Side-chain edits in a nanobody against an ANTAR domain-containing protein

The target is an ANTAR domain-containing protein with the sequence: MLAAAKGVMEANWEDVKPYAEQEFKNLSENLQLIIRLRAENKITEEQAKLYLDIHKSSVKIVLLTIEGLGILAVEQAINAALDVVKDTVNTAIGFVLI

The starting nanobody, numbered sequentially along its chain, is: QGQLVESGGGLVQPGGSLRLSCADAGSIEGVVAMAWYRQAPGKERELVARIYAGGDTDYADFVKGRFTISRDNAKSTLYLQMNSLKPEDTAMYYCARFQITDSPASAYWGQGTRVTVSA

Structure prediction before any mutation:
């Protein structure tokens, strides 16, 4: 996840690195939690999608507070990070989450 | 991590039964689902059945109640009971384990066991 986002944000990496590292770690940990809760039948498919959208928005807001980042670059970085794990996550959870 | 080893495949007549086994030496920590997939020659690998950590199961439409997936956690073994076998069920059958990791999830695959349904 983080390596793919770095590739998109390459020109600004040193300025955003501390924040990006933490935010993509949080996104990964929240994905793990969503997968576990769904596998344990504690949330619905709709709730899992909503929780992912909330966490994506949280990452987007934090990264947009960083000087020199535009909304397109932030969205592209988040999407690049999610694309790396998309097939494995969707297969593990049994539906299209990402 | 660990290795997945399938067994129980073979040649069977239409209408017959087989029980596939998958020995999984890996830890159950972080496992979210296990599954059986199959691949016939010249076709894509397709889901047959899945069992989630919480016990819920999914079956492909072509199963239509003929197969039953189960897991024995004490023996670390996944099973597929296959009844009323048809020639269309002829394929290589693969065991899979889906597990939470740093990536945030990973899939681990066995080498497969062959099932042939022929008169």
């Amino acid at each position: 996840m983080l390596a793919a986002a770095k590739g998109v944000m390459e020109a600004n990496w040193e300025d955003v690195k501390p924040y990006a590292e933490q935010e993509f770690k949080n996104l990964s940990e929240n994905l793990q939690l969503i997968i576990r809760l769904r596998a344990e039948n504690k949330i619905t498919e709709e709730q899992a999608k909503l929780y992912l959208d909330i966490h994506k928005s949280s990452v987007k807001i934090v990264l947009l507070t960083i000087e020199g980042l535009g909304i397109l670059a932030v969205e592209q970085a988040i999407n690049a990070a999610l694309d790396v794990v998309k097939d494995t996550v969707n297969t593990a959870i049994g539906f299209v989450l990402i | 991590q660990g290795q997945l080893v399938e067994s129980g495949g073979g040649l069977v007549q239409p209408g017959g039964s087989l029980r596939l086994s998958c020995a999984d030496a890996g830890s159950i920590e972080g496992v979210v689902a296990m599954a059986w997939y199959r691949q016939a020659p010249g076709k894509e690998r397709e889901l047959v059945a899945r069992i989630y950590a919480g016990g819920d199961t999914d079956y492909a439409d072509f199963v239509k109640g003929r197969f039953t997936i189960s897991r024995d956690n004490a023996k670390s073994t996944l099973y597929l009971q296959m009844n009323s076998l048809k020639p269309e069920d002829t394929a290589m059958y693969y065991c899979a384990r889906f597990q939470i990791t740093d990536s945030p999830a990973s899939a681990y695959w066995g080498q497969g066991t062959r099932v042939t349904v022929s008169a």

All structures and effects on binding described here are computed predictions, and none is an experimental measurement.

In round 1, the edit is Arg50Leu in CDR2 of the binder, and predicted affinity decreases sharply. Arg50 only grazes target Thr91 and Gly94, yet with leucine in its place the nanobody cannot be placed reliably on the target. Such light contacts do not explain so large a loss. The starting sequence remains the working design, the best so far and the basis for the next edit.

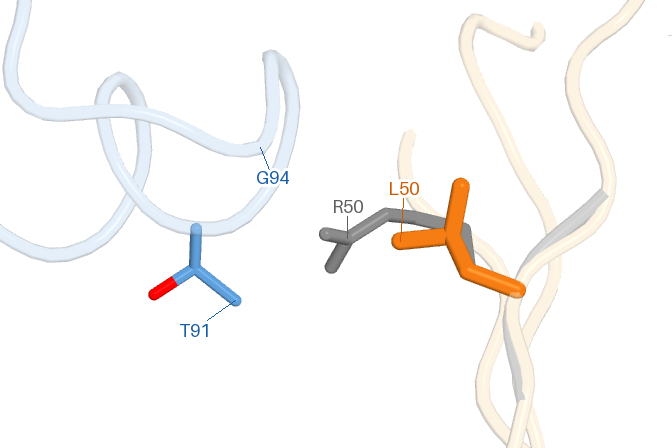
Arg50Leu is overlaid on the earlier pose, with the old side chain in gray, the new one in orange and target Thr91 and Gly94 in blue. Here and below, any dashes link polar atoms that lie close in one sampled model; a bond that most other predictions lack is treated as absent in the text.

Round 2 makes the edit Pro104Leu in CDR3, which is predicted to be harmless but of no clear benefit. Proline and leucine both rest against target Leu31, Gln32 and Val85, and binder Ile100 picks up a contact with target Ile35. This largely nonpolar patch appears to accept either hydrocarbon side chain. The working design keeps Pro104.

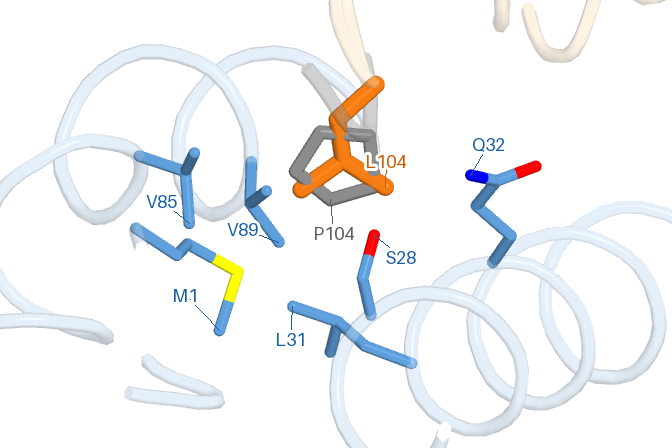
Pro104Leu is shown with nearby target residues, including Leu31, Gln32 and Val85.

Ala105Asp, the CDR3 edit of round 3, is expected to hurt binding. Alanine lies just within reach of target Ile35 and Thr88, while the aspartate variant yields no dependable binding geometry. A plausible cause is the cost of drawing a carboxylate out of water beside a nonpolar side chain such as that of Ile35. The edit is dropped.

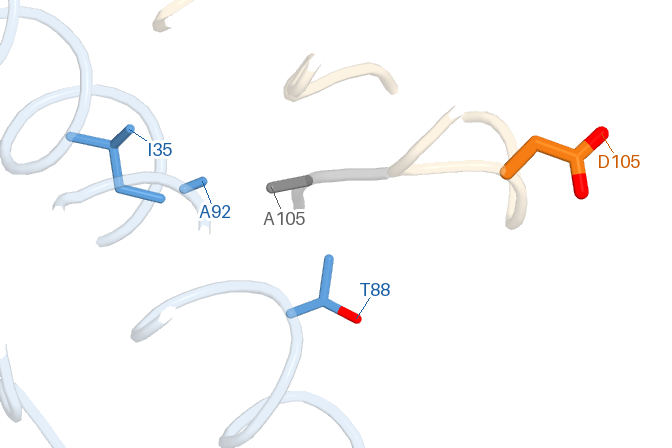
Ala105Asp is overlaid on the earlier pose beside target Ile35, Thr88 and Ala92.

Round 4 introduces Phe98Tyr in CDR3, and predicted affinity increases. Both rings lie against target Thr91 and Ala92, and binder Ile100 gains a contact with target Ile35. That contact also appears in round 2 without benefit, so it is unlikely to be the whole explanation. Tyrosine preserves the flat ring and adds a hydroxyl that may suit the partly polar surroundings of Thr91, although no new hydrogen bond is seen for it. Tyr98 enters the working design.

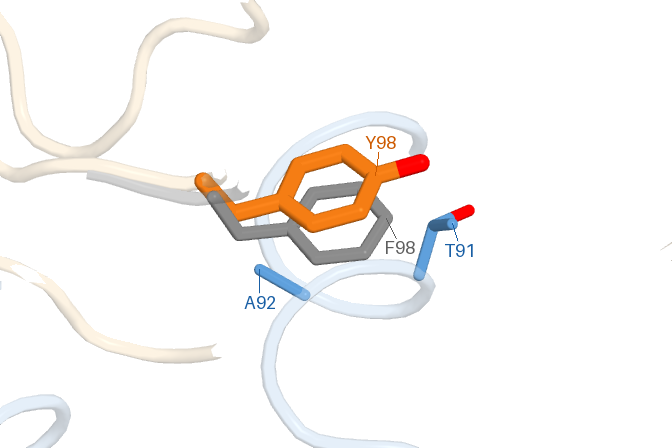
Phe98Tyr is shown against target Thr91 and Ala92.

In round 5, Ile100Gln in CDR3 is strongly disfavored by the calculation. Isoleucine sits on a target helix, touching Gln32, Ile35 and Arg36, whereas the glutamine variant has no credible bound arrangement. Although Gln32 and Arg36 end in polar groups, their carbon stems can form a nonpolar surface together with Ile35, and an amide probably covers that surface poorly. Ile100 stays.

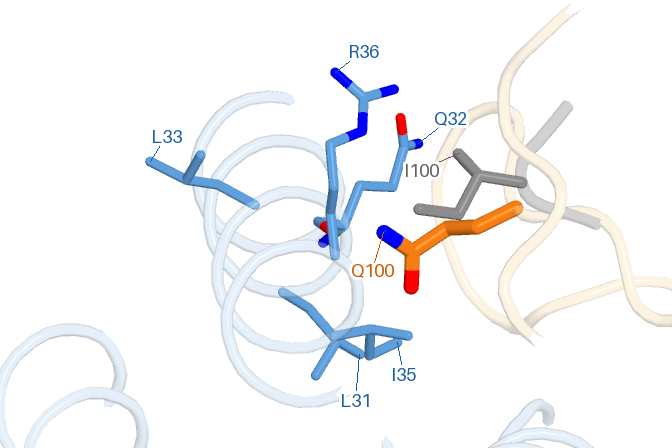
Ile100Gln is superimposed on the earlier pose among target residues including Gln32, Ile35 and Arg36.

The edit in round 6, Pro104Ser, is predicted to destabilize the complex. In the working design, proline nestles against target Met1, Leu31, Gln32 and Val85; serine only brushes Met1 and Val85, and the nanobody shifts on the target. Binder Val32 trades target Ala39 for Gln32, and binder Gly54 loses its main-chain hydrogen bond with Ala39. Binder Tyr52 moves from target Ile93 to Ile35 and forms a hydrogen bond to the backbone of target Ala92. Since leucine is tolerated at position 104, the loss more likely reflects missing nonpolar bulk than missing proline rigidity. The working design is unchanged.

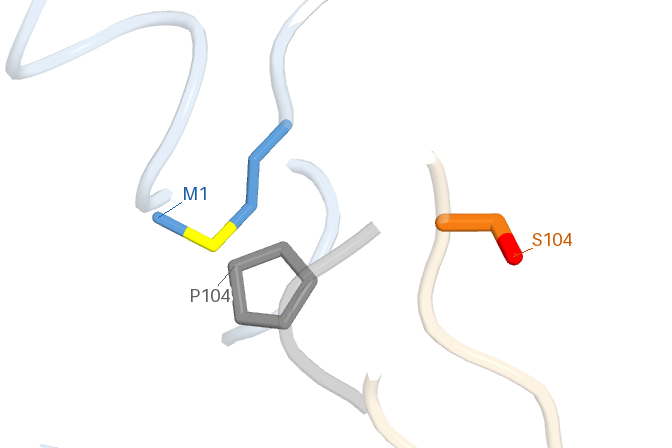
Pro104Ser is shown near target Met1, with the earlier binder superimposed on the new pose.

Round 7 tests Ile100Phe, which is predicted to be very harmful. Where isoleucine fits against target Gln32, Ile35 and Arg36, phenylalanine leaves the complex without a trustworthy model. Taken with round 5, this suggests that nonpolar character alone is insufficient, and that a broad, rigid ring is too large or poorly shaped for this stretch of helix. The edit is not kept.

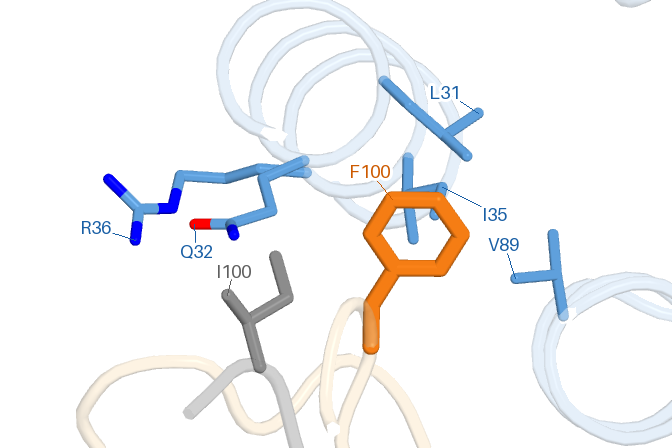
Ile100Phe is overlaid on the earlier pose with target Leu31, Gln32, Ile35, Arg36 and Val89.

With Ala53Met in CDR2, round 8 brings a large decrease in predicted affinity. The methyl group of binder Ala53 meets target Ala39, and no reliable placement emerges for the methionine variant. Two alanines in contact let the chains approach closely, so there may be no room for a long side chain. The working design retains Ala53.

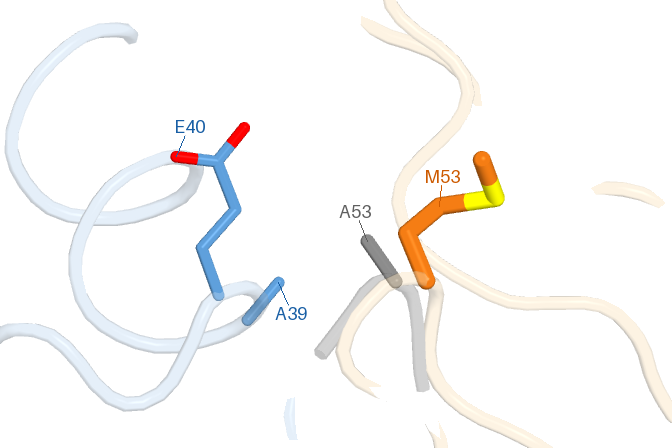
Ala53Met is shown beside target Ala39 and Glu40.

In round 9, the CDR2 edit Tyr52Val is disfavored by the calculation. Tyrosine leans on target Ile93, while the shorter valine makes only a glancing contact with target Ala39. Binder Arg50 also loses the hydrogen bond that it makes to the backbone of target Thr91 in the working design. The ring seems to supply the reach needed to cover Ile93, and it may help hold the neighboring arginine in position. Tyr52 is retained.

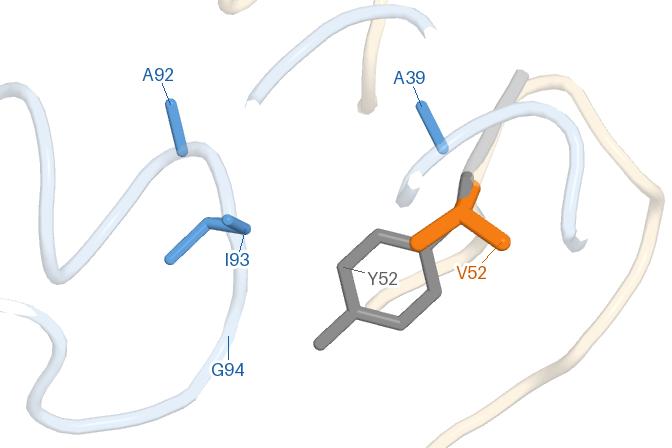
Tyr52Val is shown with target Ala39, Ala92, Ile93 and Gly94.

Round 10 makes the edit Ala105Val, which is predicted to stabilize the complex. In the current model alanine contacts target Val89, whereas valine presses against target Ile35 and Thr88. Its additional methyl groups probably fill space between these two helical segments of the target. Aspartate is of similar size but is disfavored in round 3, which points to nonpolar character as the useful property of the added bulk. The working design now carries Val105 along with Tyr98.

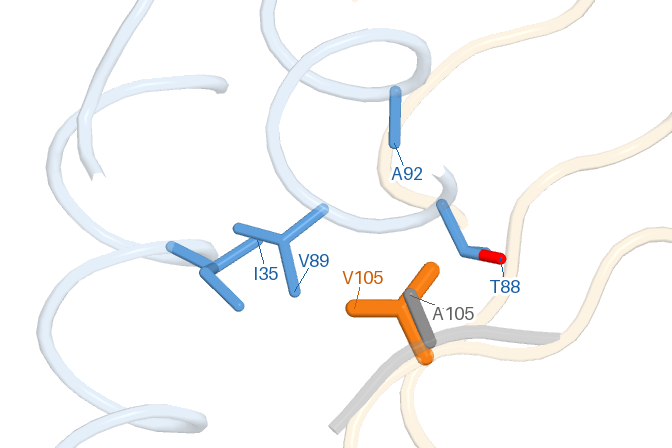
Ala105Val is shown among target Ile35, Thr88, Val89 and Ala92.

Glu29Arg in CDR1, the edit of round 11, leaves predicted affinity about the same. Glutamate forms a salt bridge with target Arg36, while arginine finds no lasting partner on the target. The backbone hydrogen bond from binder Asp102 to target Ser28 is lost as well. These polar links apparently contribute little on balance, perhaps because water competes for the same groups. Glu29 remains in place.

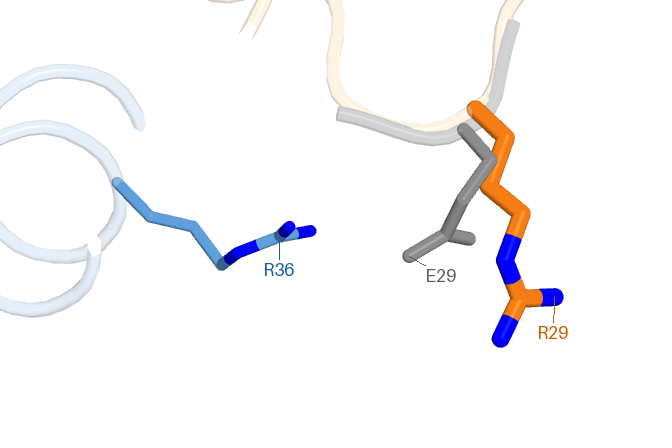
Glu29Arg is shown with target Arg36.

In round 12, Pro104Glu is expected to hurt binding severely. Proline's packing against target Leu31, Gln32 and Val85 gives way to a faint contact with Gln32. Elsewhere, binder Glu29 loses its salt bridge with target Arg36, binder Tyr52 its contact with target Gly94, and binder Thr101 its backbone hydrogen bond to Gln32. New hydrogen bonds, from Tyr52 to the backbone of target Ile93 and from the backbone of binder Ser103 to Gln32, do not appear to compensate. The leucine, serine and glutamate variants together suggest a patch that needs nonpolar cover and is especially ill suited to a negative charge. Pro104 stays in the working design.

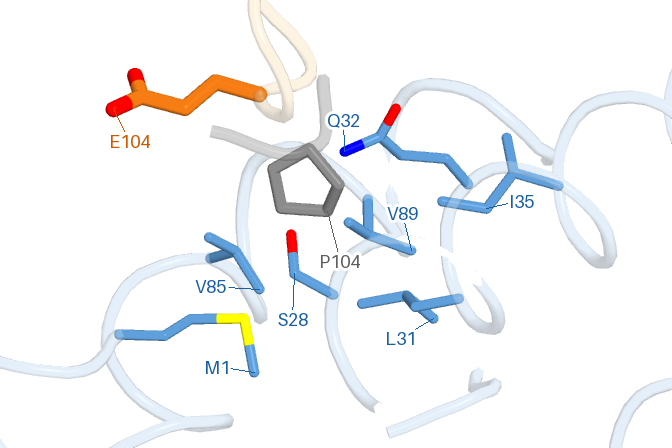
Pro104Glu is shown with surrounding target residues, including Leu31, Gln32 and Val85.

Round 13 introduces Ser106Ala in CDR3, and the calculation neither favors nor disfavors it. Both residues merely skim target Thr88, and a contact between binder Val32 and target Ala92 disappears at no evident cost. The serine hydroxyl seems to matter little at this edge of the interface. The edit is not carried forward.

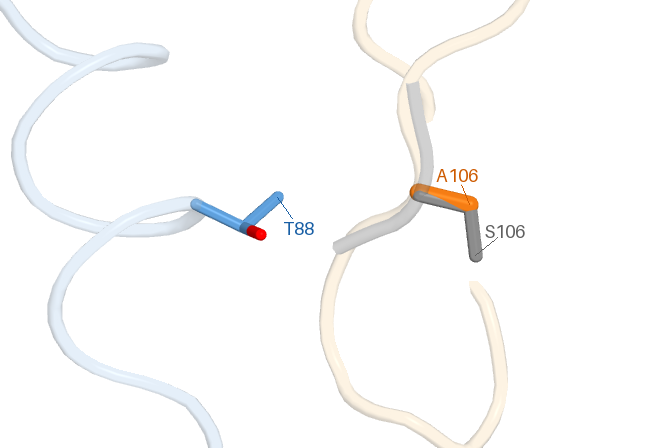
Ser106Ala is shown next to target Thr88.

The edit in round 14, Ile100Leu, is predicted to be helpful. Isoleucine at this stage touches target Gln32 and Ile35; leucine keeps both contacts and also reaches target Arg36, while binder Val32 loses touch with target Ala92. The two side chains are equal in size, but leucine branches one carbon farther from the backbone, which may let it lie more comfortably along the helix. Isoleucine also reaches Arg36 in earlier models, so overall fit is a likelier explanation than that contact alone. Leu100 joins the working design.

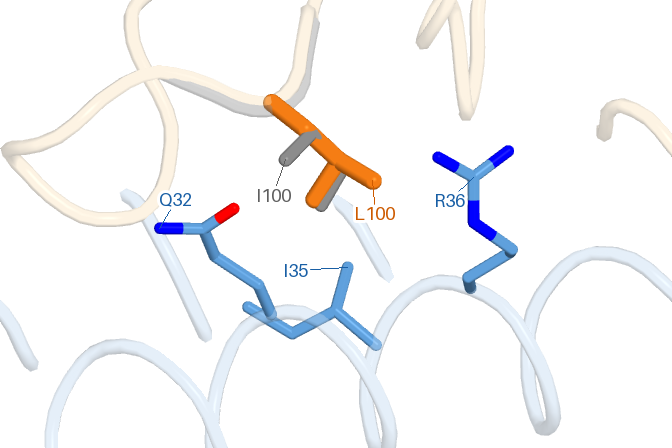
Ile100Leu is shown against target Gln32, Ile35 and Arg36.

Round 15 tests Tyr98Leu, and predicted affinity decreases. Leucine contacts the same target residues as tyrosine, Thr91 and Ala92, but binder Ala53 comes away from target Ala39. A flat ring may cover this surface better than a branched side chain and so help seat CDR2. The edit removes both ring and hydroxyl, however, and their contributions cannot be separated here. Tyr98 is kept.

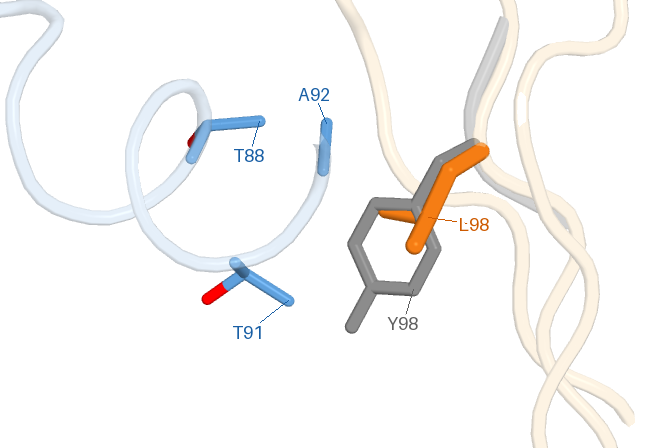
Tyr98Leu is shown with target Thr88, Thr91 and Ala92.

In round 16, Thr101Asp in CDR3 is expected neither to help nor to hurt. Both residues hydrogen-bond to target Gln32 through their backbone, which probably explains why the side chain can change with so little effect. Binder Tyr52 loses its contact with target Gly94 without apparent penalty. The working design keeps Thr101.

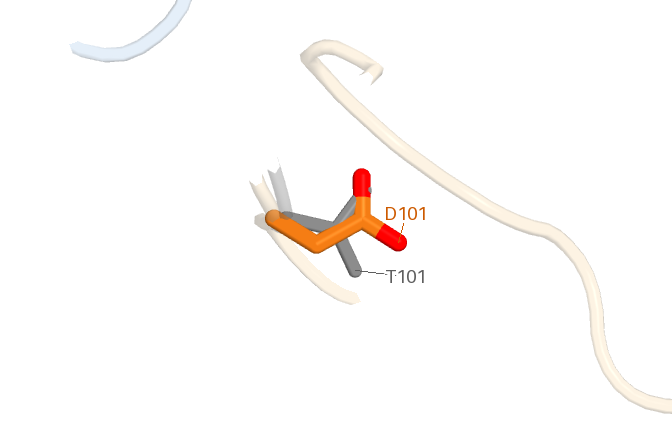
Thr101Asp is shown with no target residue close enough to be drawn.

The best design of the series is that of round 14, which combines Phe98Tyr, Ile100Leu and Ala105Val. The calculation strongly favors it over the starting nanobody, although its interface is predicted with only moderate confidence.

Its sequence is: QGQLVESGGGLVQPGGSLRLSCADAGSIEGVVAMAWYRQAPGKERELVARIYAGGDTDYADFVKGRFTISRDNAKSTLYLQMNSLKPEDTAMYYCARYQLTDSPVSAYWGQGTRVTVSA

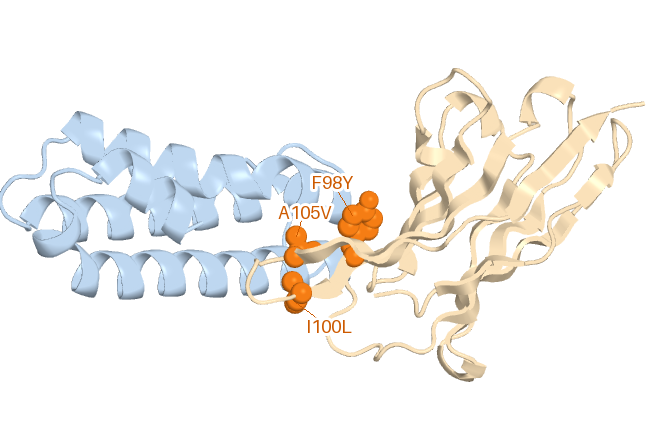
The whole final complex is shown with the target in pale blue, the binder in pale orange and the side chains from Phe98Tyr, Ile100Leu and Ala105Val as orange spheres.

Against this target, the predictions favor a binder whose CDR3 lays closely fitted, mostly nonpolar side chains on the helices. Binder position 100 calls for a medium-sized aliphatic residue against target Gln32, Ile35 and Arg36, with leucine ahead of isoleucine. Position 104 takes proline or leucine over target Leu31, Gln32 and Val85. Position 105 does best with valine, which in the final model touches target Ile35, Thr88, Val89 and Ala92. At position 98, tyrosine is preferred to both phenylalanine and leucine against target Thr91 and Ala92.

In CDR2, the predictions favor keeping Arg50, which hydrogen-bonds to the backbone of target Thr91, and the large aromatic Tyr52 over target Ile93 and Gly94. The binder meets target Ala39 with the small Ala53, the backbone of Gly54 and Val32 from CDR1, though the latter two are not themselves varied. Binder positions 29, 101 and 106 each tolerate the one alternative tried, without gain. The changes to avoid, by these predictions, are polar or acidic side chains on the nonpolar contacts at binder positions 100, 104 and 105, added bulk such as methionine at 53 or phenylalanine at 100, and shorter aliphatic replacements for Arg50, Tyr52 or Tyr98.